Engineer: The target is a DUF669 domain-containing protein from Coriobacteriales.

Target sequence: MRKVNWASVTASTDEGFEKLPAGPYVAVITDATDHEDKQYVEIVYDIAEGEHKGYYSDDWGKSHPYAHHIFMSYKDTALGMLKGRLEAIQSSNPGFDAFAAWDAGRLDMFRGRLVGINLQEEEYERNDGDTGIRLNVVQVVDAQKVRDGLVKTRERKTLDAKKAHVPTTQAEKAAFNDVDIPF

Starting minibinder: GPDYDEAIRLLEELKAKGGDSVEVMKAAIEFDILLDRLKNDPDAREDIEYIISMTKILLEQNQ

Analyst: All structures and outcomes here are computed predictions, not experimental measurements.

Engineer: The first trial is Asn62→His, in binder helix 3, where the asparagine grazes target Pro167. Is that a stronger or weaker candidate?

Analyst: Neither; predicted binding seems equivalent, so the starting design remains the baseline. Histidine rests more fully against Pro167, apparently to little effect.

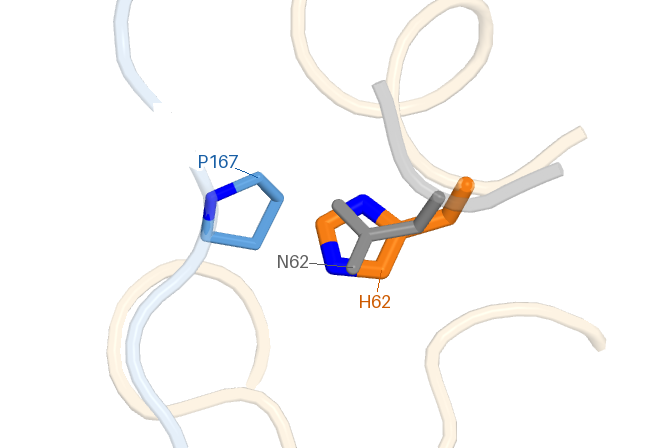
Asn62→His beside target Pro167, with the old side chain gray, the new one orange and target residues blue. Here and below, any dashes link polar atoms that lie close in one sampled model; the text counts only contacts that most of the models share.

Engineer: Binder Val22 lies against target Thr168, Gln170 and Lys173, and binder Ser53 against target Tyr124 and Glu125. Each hydrogen-bonds to the target's backbone. Val22→Ser + Ser53→Asn: good idea or bad?

Analyst: Bad; predicted binding drops sharply, and no reliable bound arrangement emerges. Losing valine's nonpolar surface or crowding the serine's site could be responsible.

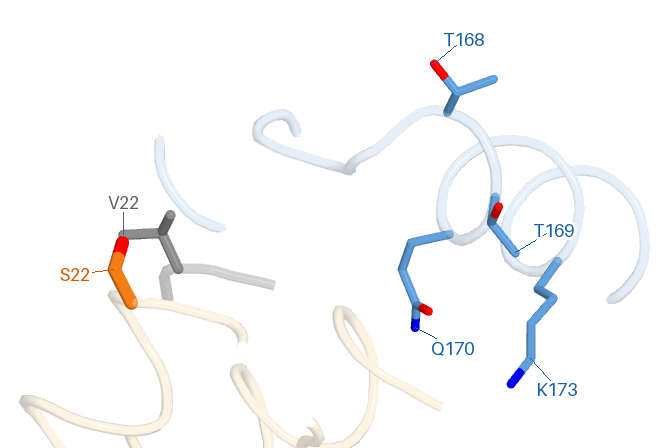
Val22→Ser with target Thr168, Thr169, Gln170 and Lys173.

Engineer: Any binding penalty from Ile33→Tyr + Tyr50→Ile? The isoleucine touches target Tyr40 and Phe71. Binder Tyr50 leans on target Tyr124 and Arg134 and hydrogen-bonds to Glu122 and Asn136.

Analyst: Yes, a large predicted penalty. The binder cannot be placed with confidence, so its new contacts are unknown. Extra bulk at 33 and the missing ring and hydroxyl at 50 are both plausible causes.

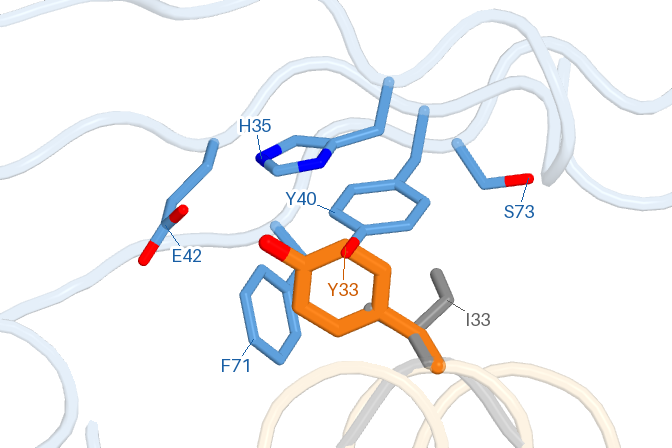
Ile33→Tyr overlaid on the baseline's pose, near target Tyr40, Phe71 and Ser73.

Engineer: Binder Arg37 forms a salt bridge with target Glu42 and touches Phe71, while Asp41, in a binder loop, meets target Tyr66. Would Arg37→Ala + Asp41→Pro make binding worse or better?

Analyst: Neither, as modelled. Alanine keeps Phe71 and reaches Tyr66, adding a backbone hydrogen bond, and proline also touches Tyr66. The salt bridge seems dispensable, or else compensated for.

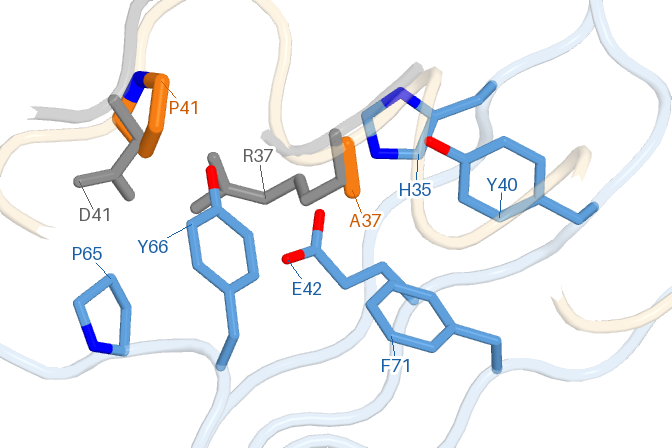
Arg37→Ala + Asp41→Pro with target Glu42, Tyr66 and Phe71.

Engineer: Binder Asp47, in helix 3, touches target Tyr66 and pairs with Arg134. With Asp47→Phe, would the binder hold on more firmly?

Analyst: No, less firmly, by prediction. Phenylalanine touches both residues and target Ala67, but the salt bridge disappears, as does binder Asp43's hydrogen bond to target His64. Beside that arginine, negative charge probably matters more than added surface.

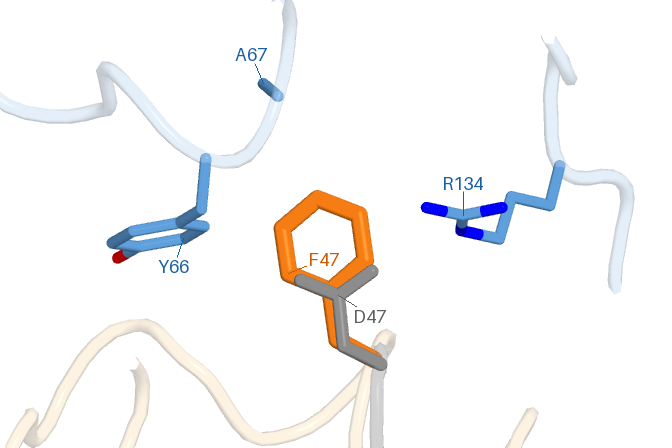
Asp47→Phe among target Tyr66, Ala67 and Arg134.

Engineer: Is Asp3→Leu + Leu34→Lys a stronger or weaker candidate? The aspartate hydrogen-bonds to target Asn127, and the leucine sits against target Phe71.

Analyst: Weaker, the prediction suggests. Both new side chains touch the same partners, but Asn127 loses hydrogen bonds from binder positions 3 and 49. The lysine also brings positive charge near target Arg134. Either effect could hurt.

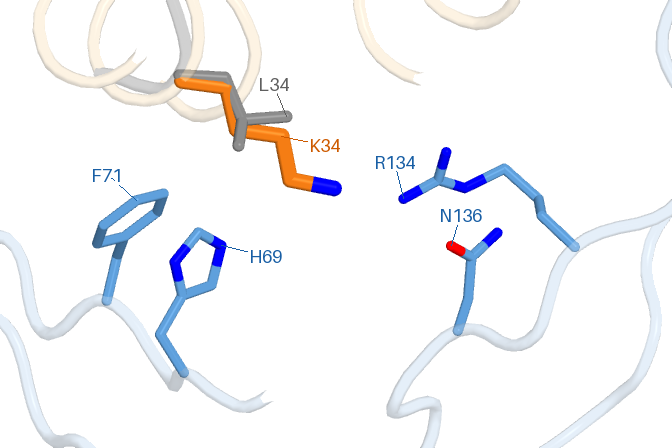
Leu34→Lys near target His69, Phe71, Arg134 and Asn136.

Engineer: Binder Glu49 contacts target Tyr124 and Arg126 and hydrogen-bonds to Asn127. Binder Ile57 lies along target Lys162 and Lys163. Glu49→Leu + Ile57→Trp: good or bad for binding?

Analyst: Bad; expected binding falls steeply, with no dependable pose to inspect. Leucine cannot make glutamate's side-chain hydrogen bonds, and tryptophan may be too large, but neither edit is isolated.

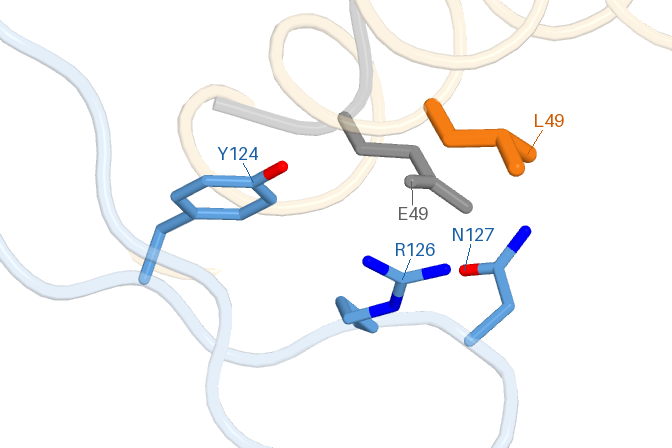
Glu49→Leu beside target Tyr124, Arg126 and Asn127.

Engineer: Any penalty from Arg37→Val, which replaces the helix 2 arginine that touches target Glu42 and Phe71?

Analyst: None; it's a predicted bonus, and this becomes the baseline. Valine gives up the salt bridge and nestles against target Tyr40 and Phe71. Binder Ile33 also gains target Ser73, and binder Met54 gains target Tyr124. A compact, branched hydrophobe probably suits this aromatic patch better than arginine, while alanine may have been too small.

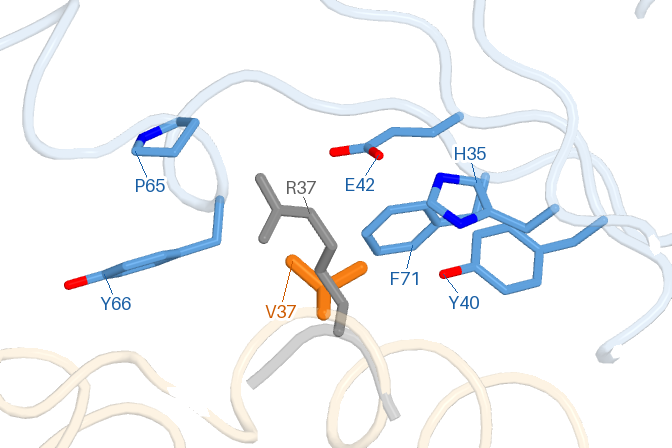
Arg37→Val with target Tyr40, Glu42 and Phe71.

Engineer: Binder Met25, in helix 2, only brushes target Gln170 in this baseline. Hypothetically, would Met25→Gly make binding worse or better?

Analyst: Neither better nor worse in the prediction, so methionine stays. Glycine makes no consistent contact, and there was apparently little to lose.

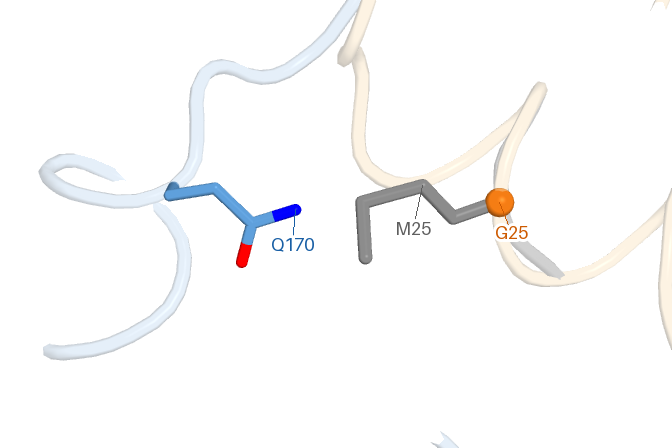
Met25→Gly near target Gln170.

Engineer: Would the binder grip more firmly with Glu30→His + Tyr50→Arg? The glutamate touches target Phe183, and the tyrosine engages target Glu122, Tyr124, Arg134 and Asn136.

Analyst: No, far less firmly, as computed. Histidine adds target Ile181. Arginine pairs with Glu122, but loses the Asn136 hydrogen bond and sits near the similarly charged Arg134. Neighboring binder contacts with target Tyr66 and Tyr124 also vanish. Position 50 is the likelier cause, though not the only change.

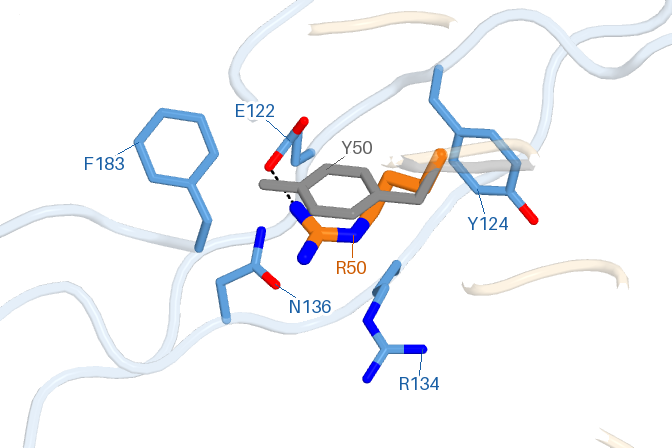
Tyr50→Arg among target Glu122, Tyr124, Arg134 and Asn136.

Engineer: Ala44, in the binder's loop, just skims target Tyr66. Does Ala44→Asp give a stronger or weaker candidate?

Analyst: Neither; modelled binding is equivalent, and the baseline stands. Aspartate also skims Tyr66. Binder Val37 gains contact with that tyrosine while binder Asp47 loses it, perhaps an even exchange.

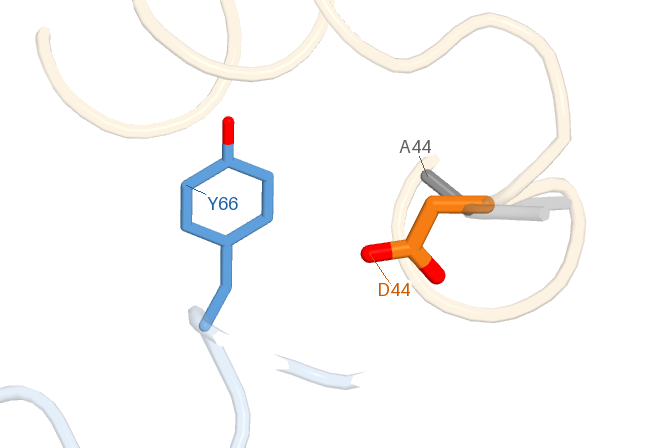
Ala44→Asp beside target Tyr66.

Engineer: Asp20→Thr + Tyr50→Arg: good idea or bad? The loop aspartate grazes target Gln170, and the tyrosine has its hydrogen bonds to target Glu122 and Asn136.

Analyst: Bad; predicted affinity drops a long way. Threonine merely brushes target Thr168. Arginine again pairs with Glu122, loses Asn136 and approaches target Arg134. Two large losses sharing this edit suggest that a salt bridge cannot replace tyrosine here, although arginine has not appeared alone.

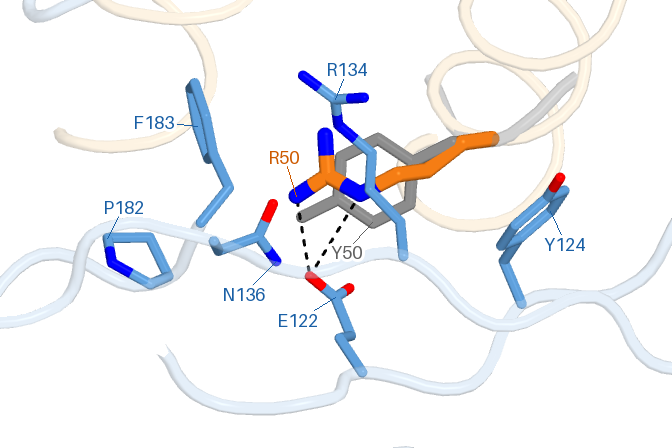
Tyr50→Arg with target Glu122, Tyr124, Arg134, Asn136 and Phe183.

Engineer: Binder Asp41 touches target Tyr66, and binder Glu46, in helix 3, forms a salt bridge with target Arg126. Any penalty from Asp41→Glu + Glu46→Asp?

Analyst: None; predicted binding improves, and both edits join Val37 in the baseline. Each keeps its partner. Binder Glu49 gains a salt bridge to Arg126 while losing its hydrogen bond to target Asn127's backbone, and binder Tyr50 packs less against target Glu122. The shorter acid may let two carboxylates share Arg126, but the credit belongs to the pair of edits.

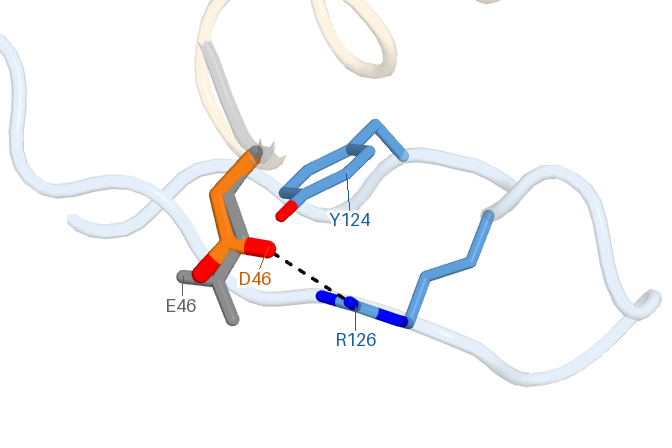
Glu46→Asp near target Tyr124 and Arg126.

Engineer: Would Glu41→Met + Ala44→Ile make binding worse or better? Both loop residues face target Tyr66, the glutamate resting on it and the alanine scarcely reaching it.

Analyst: Much worse, according to the prediction. Both Tyr66 contacts look much the same, and binder Met54 loses target Tyr124. The contacts don't explain so large a drop.

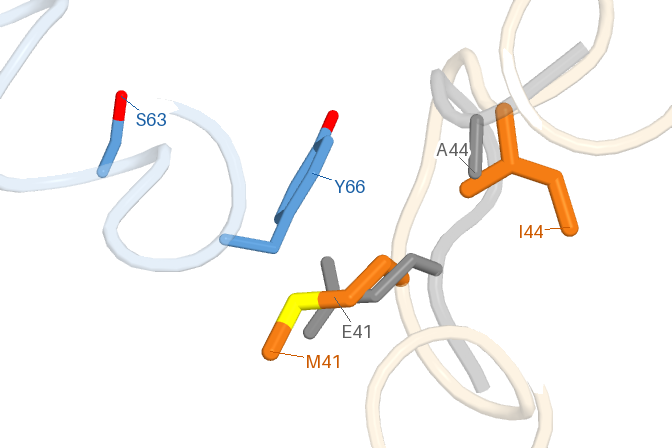
Glu41→Met + Ala44→Ile near target Ser63 and Tyr66.

Engineer: Binder Met54, in helix 3, touches target Tyr124 and Lys162. With Met54→Glu, would the hold be firmer?

Analyst: No, the predicted hold is about as firm as before, so the edit isn't kept. Glutamate forms a salt bridge with Lys162, but leaves Tyr124 and comes near target Glu122. Attraction and repulsion may roughly cancel.

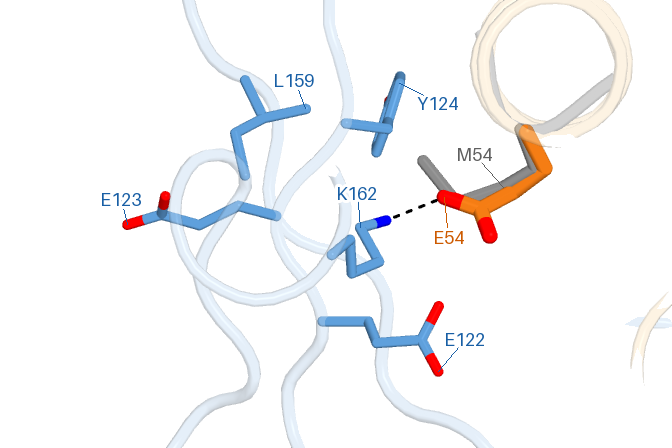
Met54→Glu among target Glu122, Tyr124 and Lys162.

Engineer: Is Ile8→Val + Glu30→Asp stronger or weaker? The helix 1 isoleucine has no regular target contact, and the glutamate now only grazes target Phe71.

Analyst: Neither; computed binding seems equivalent, leaving the baseline unchanged. Valine stays off the interface and aspartate still grazes Phe71, so these conservative edits probably disturb little.

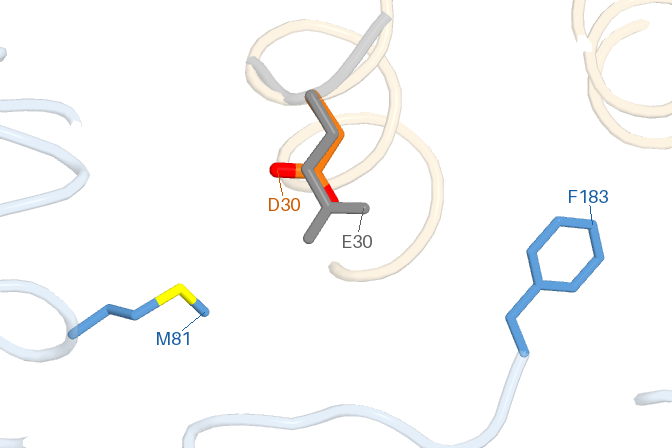
Glu30→Asp with target Met81 and Phe183.

Engineer: Ile8→Val + Met54→Glu: good or bad? The isoleucine is off the interface, while the methionine meets target Tyr124 and Lys162.

Analyst: Neither, really. Predicted binding holds steady, and so does the baseline. Valine makes no lasting contact, and glutamate again pairs with Lys162 close to target Glu122, suggesting the same trade as before.

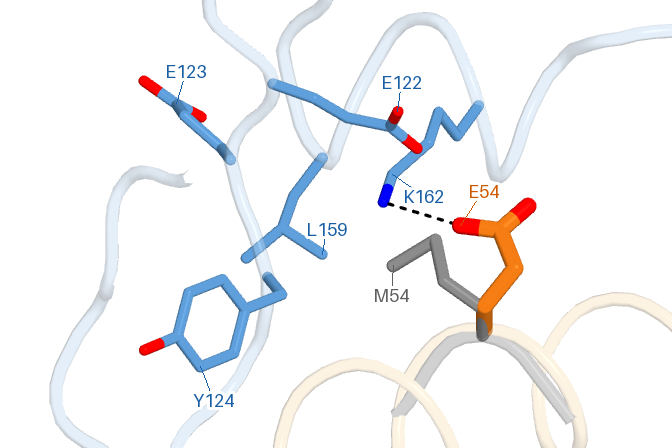
Met54→Glu beside target Glu122, Tyr124, Leu159 and Lys162.

Engineer: Any penalty from Lys26→Leu + Asp47→Glu? The helix 2 lysine lies against target Phe183, and the aspartate touches target Tyr66 and pairs with Arg134.

Analyst: None predicted, and no bonus either, so neither edit is kept. Leucine exchanges Phe183 for target Thr77, Ala78 and Pro182. Glutamate preserves Tyr66 and the Arg134 salt bridge. Set against the phenylalanine result, this suggests that charge matters more than exact length at 47.

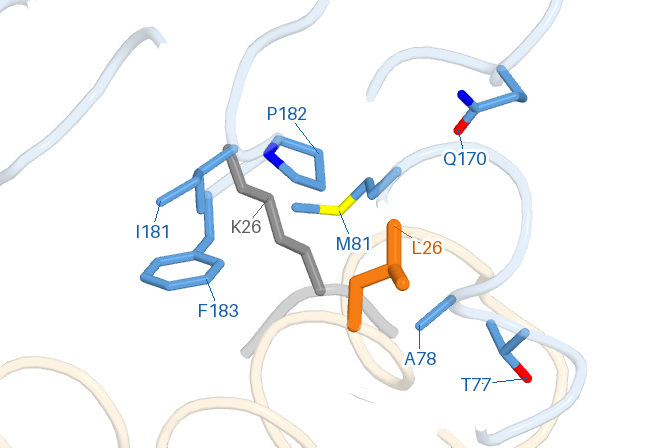
Lys26→Leu among target Thr77, Ala78, Pro182 and Phe183.

Engineer: Which design comes out best overall?

Analyst: The one carrying Arg37→Val + Asp41→Glu + Glu46→Asp. It is predicted to bind far better than the start, with a confidently modelled interface.

Its sequence: GPDYDEAIRLLEELKAKGGDSVEVMKAAIEFDILLDVLKNEPDARDDIEYIISMTKILLEQNQ

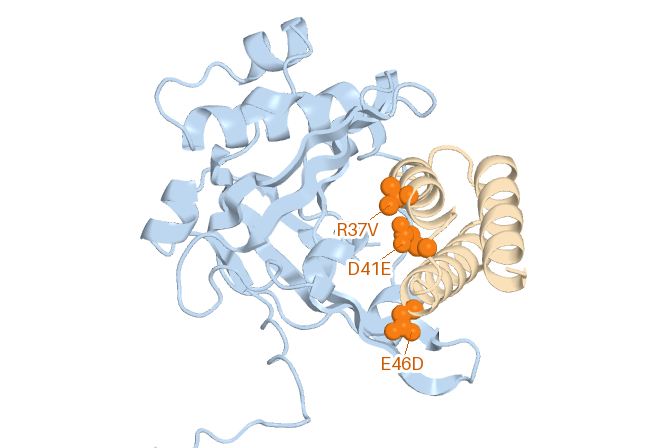
The final complex, with the target pale blue, the binder pale orange and Arg37→Val + Asp41→Glu + Glu46→Asp as orange spheres.

Engineer: What does this target want from a binder?

Analyst: The predictions favor aliphatic side chains on binder helix 2, with Ile33, Leu34 and Val37 covering the target's Tyr40 and Phe71 patch. On helix 3 they favor acids: at 46 and 49 for target Arg126, and at 47 for target Arg134. Binder Tyr50 appears central, offering an uncharged ring to target Tyr124 and Arg134 and hydrogen bonds to Glu122 and Asn136. Every variant replacing it fares far worse, though each carries a second edit.

They disfavor positive charge near target Arg134, losing the acid at binder position 47, and methionine at 41 together with isoleucine at 44. Paired edits at binder positions 22 and 53, or 49 and 57, also call for caution. Positions 8, 25, 54 and 62 tolerate the substitutions tried, without a predicted gain.